# Editing a minibinder against an archaeal uL30 protein

The target is a UL30 family ribosomal protein from a Candidatus Woesearchaeota archaeon.

Target sequence: MATTTTQSVKTKATKAAHNPTPNQRVAVILIRSMINKRTEVRDTLKMLRLHRQNACTVHTKTQSILGMLRKVKDCTTFGEIDDETYKTLCEKRGQQDPNNKGALKPYFRLSPPRGGFERKGTKKPYSVGGALGYRGNNINDLIRSML

Starting binder: SRAEALWQLLLIYYEAGNKREFLRTGRRYIREMERAARGDPDGQEDLRIFREAYRDRKREYAEEARREARQ

Every structure and outcome here is a computed prediction, with no assay behind it.

## Step 1: Tyr14Phe and Arg20Glu

Would these edits make the binder better or worse?

Result: Neither, in the prediction, so the starting design remains the incumbent. On the binder's first helix, Phe14 gives up tyrosine's hydrogen bonds to target Glu40 and Thr44 but still rests against Asp43, Thr44, Met47 and Met68. The hydroxyl appears dispensable. Binder position 20 has no lasting contact either way.

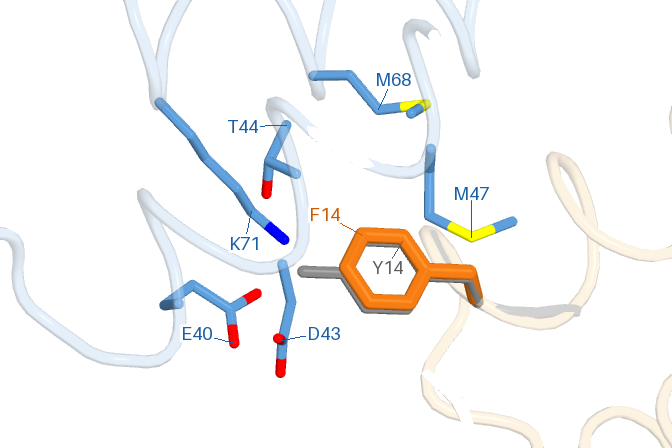
Tyr14Phe near target Thr44, Met47 and Met68, with the old side chain gray, the new one orange and target residues blue. In every panel, a dashed line is a polar contact in that particular model; some don't hold up in repeat predictions, and the text doesn't count them.

## Step 2: Leu11Gly, Tyr14Phe and Asp40Ala

Do these edits favor complex formation?

Result: It is strongly disfavored in the model, and no reliable pose emerges. Glycine removes the first-helix leucine that covered target Met47 and Met68, while alanine cannot keep the binder loop's salt bridge to target Lys105. Tyr14Phe was tolerated earlier, so suspicion falls on the other two.

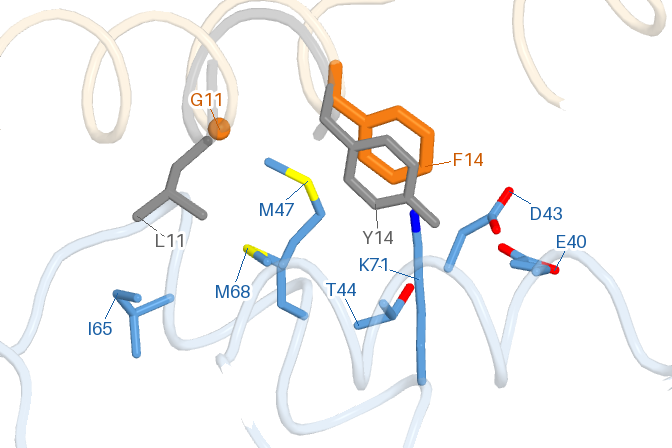
Tyr14Phe and Leu11Gly overlaid on the incumbent's pose, near target Met47 and Met68.

## Step 3: Ala36Gly and Glu52Lys

Does binding rise?

Result: No, predicted binding falls. Gly36, on the second helix, gains a backbone hydrogen bond to target Asn99, but Lys52, on the third, loses glutamate's salt bridge to target Lys46. Either that loss or glycine's weak helix preference could contribute.

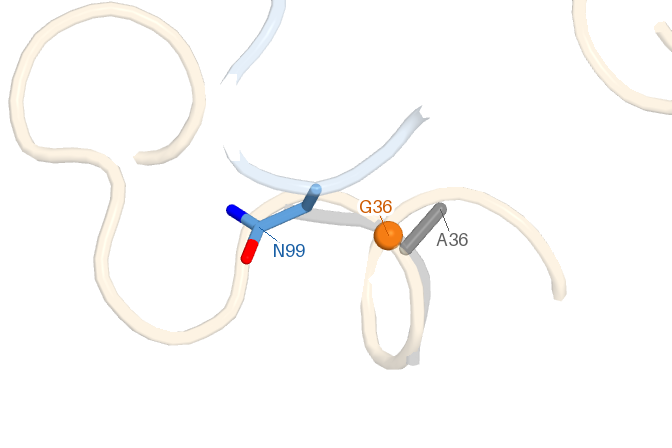
Ala36Gly beside target Asn99, with the old binder overlaid on the new pose.

## Step 4: Leu11Glu, Ile49Val and Arg57Lys

Would this trio help or hurt?

Result: It hurts predicted binding badly, leaving no trustworthy pose. Glu11 would put a charge against the target's greasy Met47 and Met68, a plausible culprit. However, the other edits shorten third-helix side chains that met target Lys46, His51 and Asp43.

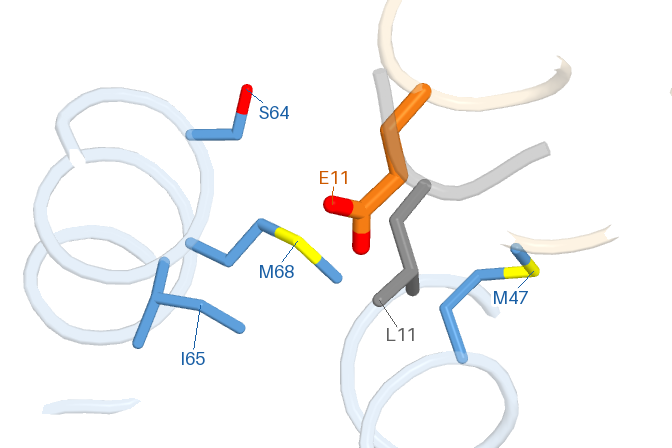
Leu11Glu overlaid on the incumbent's pose, near target Met47 and Met68.

## Step 5: Trp7Tyr and Glu60Leu

Is the complex favored or disfavored?

Result: Strongly favored in the prediction, and this becomes the incumbent. On the first helix, Tyr7 keeps tryptophan's packing against target Met47 and Arg49 and its hydrogen bond to the Met47 backbone, adding another to the Lys46 backbone. Leu60 makes no persistent contact, though nearby binder Arg57 gains a salt bridge to target Glu40. Tyrosine's fit is an appealing explanation, but neither edit is isolated.

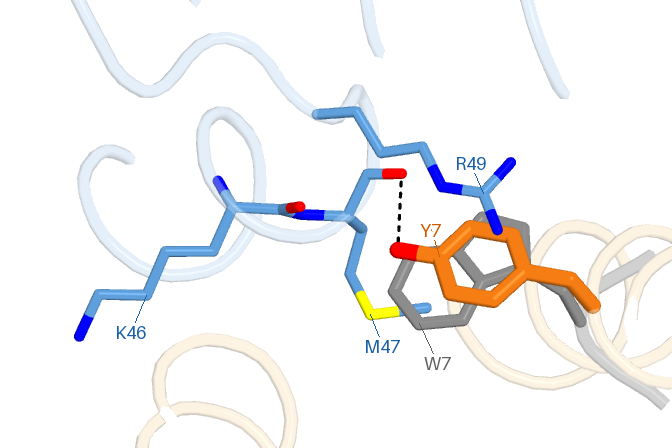
Trp7Tyr beside target Lys46, Met47 and Arg49.

## Step 6: Glu15Tyr and Ala37Asn

Does binding go up?

Result: No, predicted binding stays about flat, and the incumbent stands. Tyr15 loses glutamate's salt bridge to target Lys71 but still covers Ser64, Gly67 and Met68, suggesting that packing matters more than charge here. Binder position 37 only grazes target Asn99, before and after.

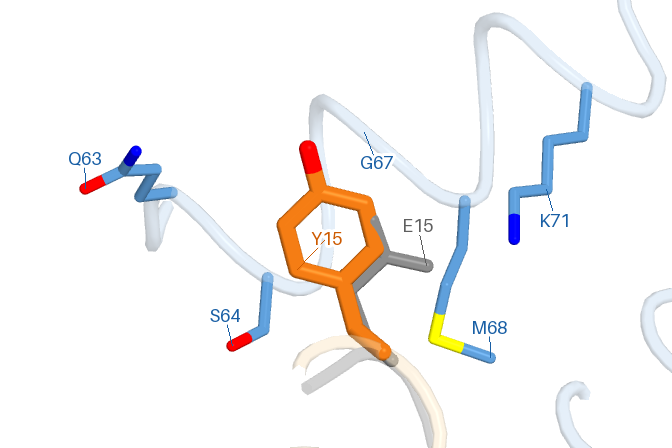
Glu15Tyr near target Ser64, Gly67, Met68 and Lys71.

## Step 7: Arg38Phe, Asp40Met and Gly43Lys

Would the binder be better or worse for these edits?

Result: Worse, by prediction. In the binder's loop, Phe38 finds no partner, and Met40 stays against target Pro98 but loses the salt bridge to Lys105. Binder Lys43 pairs with target Asp97, apparently too little compensation, as binder Asp42 also loses target Arg109.

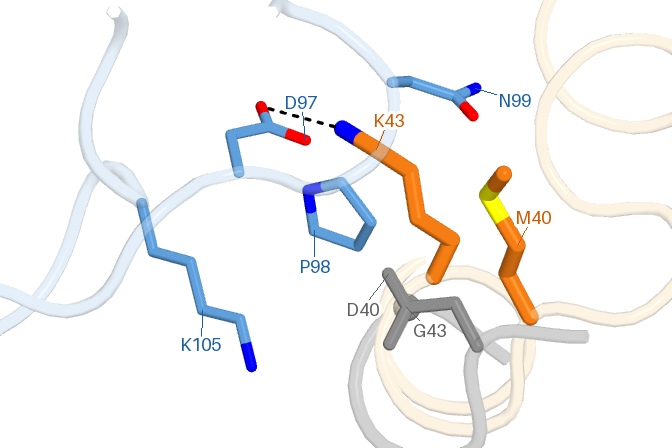
Asp40Met and Gly43Lys near target Asp97, Pro98 and Lys105.

## Step 8: Tyr7Ile and Ala37Thr

Does this pair favor complex formation?

Result: The model disfavors it. Ile7 loses tyrosine's hydrogen bonds and its packing on target Met47 and Arg49, probably because it is shorter and has no polar tip. Thr37, like alanine, merely brushes target Asn99, making position 7 the likelier cause.

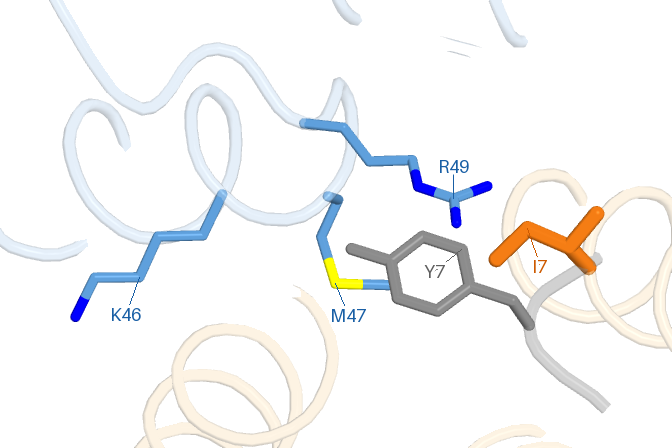
Tyr7Ile beside target Lys46, Met47 and Arg49.

## Step 9: Tyr14His, Asp46Met and Ala53His

Does binding rise?

Result: No, predicted binding falls steeply, with no dependable pose. His14 brings a more polar ring to the target's methionines. On the third helix, methionine cannot replace Asp46's hydrogen bond to target Tyr107, and His53 adds bulk beside target Lys46. Their effects cannot be separated.

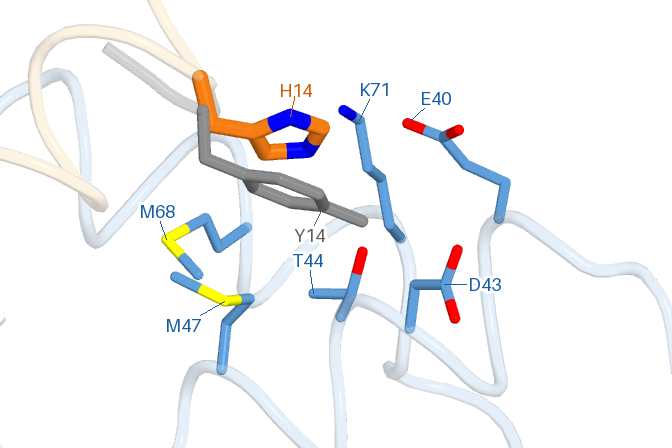
Tyr14His overlaid on the incumbent's pose, near target Thr44, Met47 and Met68.

## Step 10: Glu15Leu, Ala36Ile and Phe50Met

Would these edits improve the binder or weaken it?

Result: Its predicted binding is far weaker. Leu15 loses target Gly67 and Lys71, and Ile36 swaps a backbone hydrogen bond to target Asn99 for packing. Met50 still touches target Met47, but binder Tyr7 slips off it. These modest shifts do not fully explain the drop.

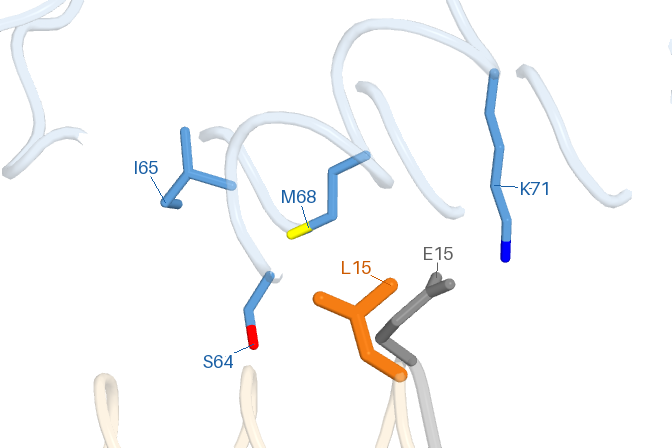
Glu15Leu near target Ser64, Met68 and Lys71, with the old binder overlaid on the new pose.

## Step 11: Tyr14Leu and Ala53Leu

Is the complex favored or disfavored?

Result: Neither; the prediction hardly moves, and the incumbent stays. Of tyrosine's target partners, Leu14 keeps only Met47. Leu53 extends alanine's contact with target Lys46 to Asp43 and Met47, perhaps covering for the loss.

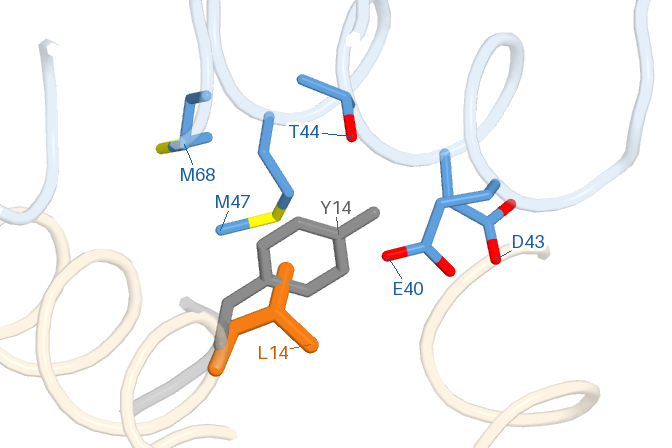
Tyr14Leu near target Asp43, Thr44, Met47 and Met68.

## Step 12: Leu10Ala, Asp42Gln and Glu52Tyr

Does binding increase?

Result: No, predicted binding drops sharply. On the third helix, Gln42 trades a salt bridge with target Arg109 for contact with Tyr107, and Tyr52 leans on target Lys46 without pairing with its charge. Losing both acids may be costly. Leu10 hardly touched the target, but might have supported the binder's fold.

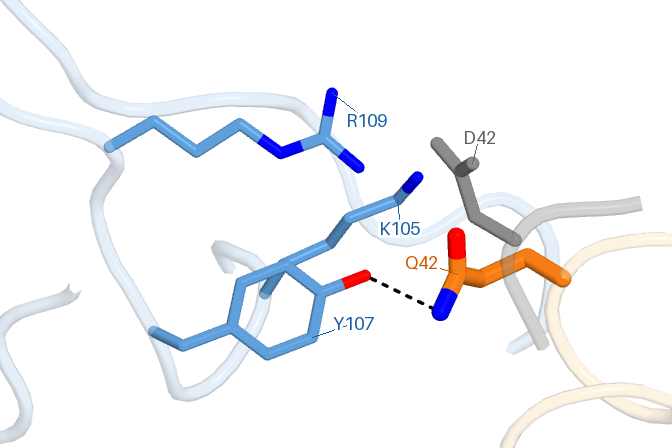
Asp42Gln near target Lys105, Tyr107 and Arg109.

## Step 13: Tyr7Trp, Glu15His and Asp56Lys

Would these edits make the binder better or worse?

Result: Much worse, as modelled. Trp7 gives up the hydrogen bond to the target's Lys46 backbone, and His15 loses target Met68 and Lys71. On the third helix, Lys56 replaces a salt bridge to target Arg42 with a positive charge near both Arg42 and Lys46, which probably repel it.

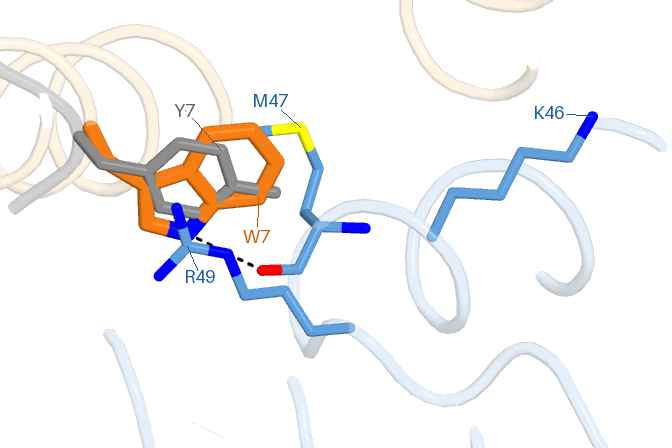
Tyr7Trp beside target Lys46, Met47 and Arg49.

## Step 14: Tyr14Phe, Arg35Glu and Ala53Leu

Does this combination favor complex formation?

Result: Yes, it is favored in the prediction and becomes the incumbent. Leu53 again reaches target Asp43, Lys46 and Met47, while Phe14 preserves the broad packing that Leu14 lost in step 11. Having both may explain the gain, although Glu35, which has no steady target contact, could contribute indirectly.

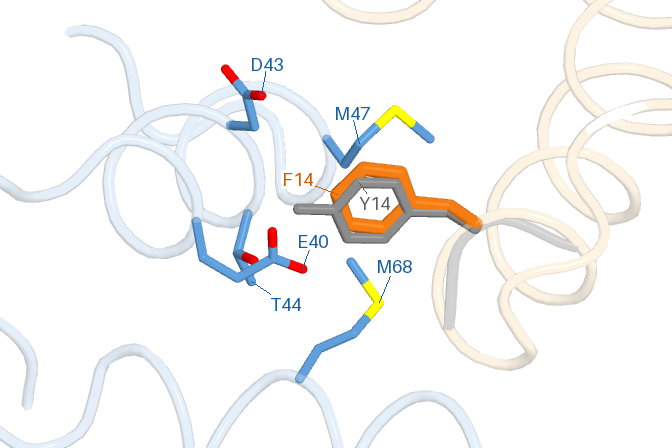
Tyr14Phe against target Asp43, Thr44, Met47 and Met68.

## Step 15: Phe14Asn, Glu15Gln and Asp46Asn

Does binding rise?

Result: No, predicted binding falls. Small, polar Asn14 holds only target Met47, and Gln15 also lets go of target Met68. Asn46 keeps target Tyr107 and adds a hydrogen bond to His51, so reduced first-helix packing seems the likelier cause.

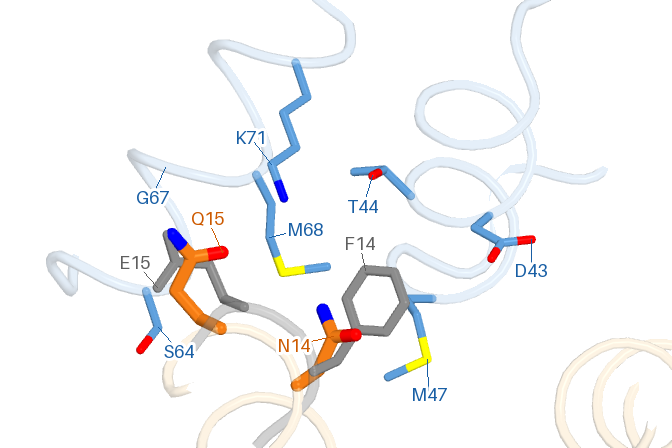
Phe14Asn and Glu15Gln near target Met47, Ser64, Gly67 and Met68.

## Step 16: Tyr7Met, Glu15His and Asp40Ser

Would this trio help or hurt?

Result: It hurts, according to the model. Met7 only skims target Met47 and Arg49, without tyrosine's hydrogen bond. His15 again misses target Met68, and Ser40 loses the salt bridge to target Lys105. All three may share the blame.

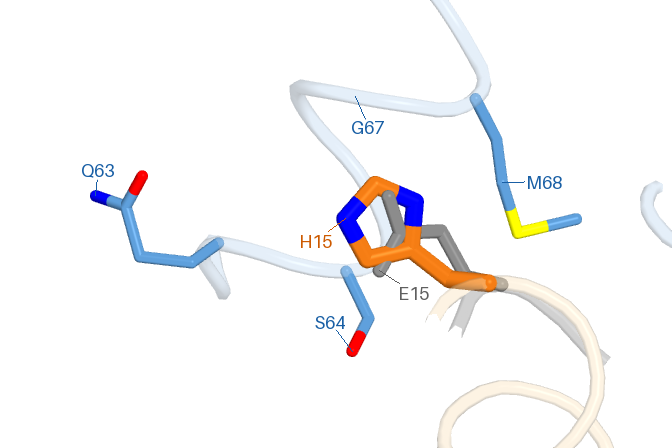
Glu15His near target Ser64, Gly67 and Met68.

## Step 17: Tyr29Phe, Ile49Met and Glu52Arg

Is the complex favored or disfavored?

Result: Neither; predicted formation is about unchanged, so the incumbent stays. Phe29, on the second helix, drops a hydrogen bond to target Arg49, while Met49 preserves packing on target Lys46 and His51. Arg52 loses the salt bridge to target Lys46 and pairs with the binder's own Glu45. That lost bridge alone therefore may not explain steps 3 and 12.

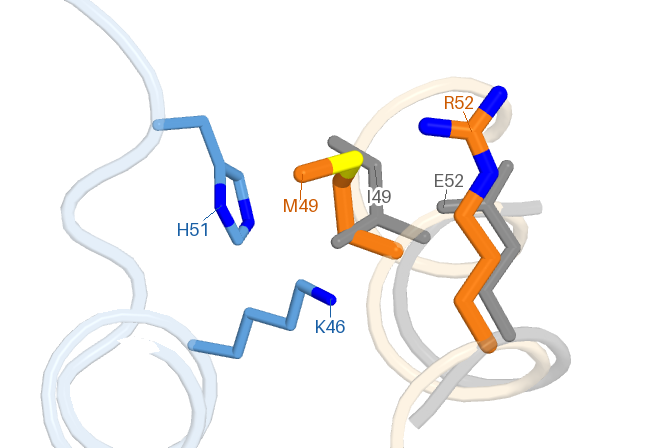
Ile49Met and Glu52Arg beside target Lys46 and His51.

## The final design

The best design comes from step 14 and carries Trp7Tyr, Tyr14Phe, Arg35Glu, Ala53Leu and Glu60Leu. It is predicted to bind far better than the starting design, with a confidently modelled interface.

Final binder: SRAEALYQLLLIYFEAGNKREFLRTGRRYIREMEEAARGDPDGQEDLRIFRELYRDRKRLYAEEARREARQ

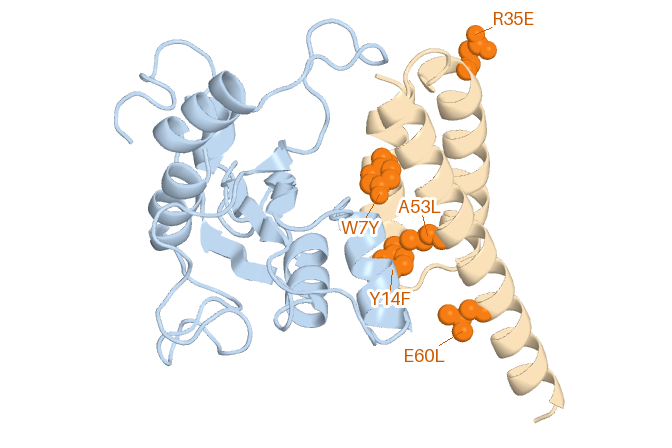
The final complex, with the target pale blue, the binder pale orange and changed side chains as orange spheres.

## What this target wants

The predictions favor a hydrophobic cover over target Met47 and Met68, supplied by binder Leu11, Phe14 and Leu53. Position 7 does best with tyrosine, which packs while hydrogen bonding to the target's backbone. Position 15 accepts glutamate or tyrosine, both spanning target Ser64, Gly67 and Met68.

Around this center, the favored design matches charges: binder Asp40, Asp42 and Asp56 meet target Lys105, Arg109 and Arg42, while binder Arg57 meets target Glu40 and Asp43. The salt bridge from binder Glu52 looks more negotiable.

Since the edits came in groups, the warnings are inferences. The predictions argue against glycine or charge at binder position 11, smaller polar residues at 14, nonaromatic residues at 7, removing the acid at 40, and a positive charge at 56.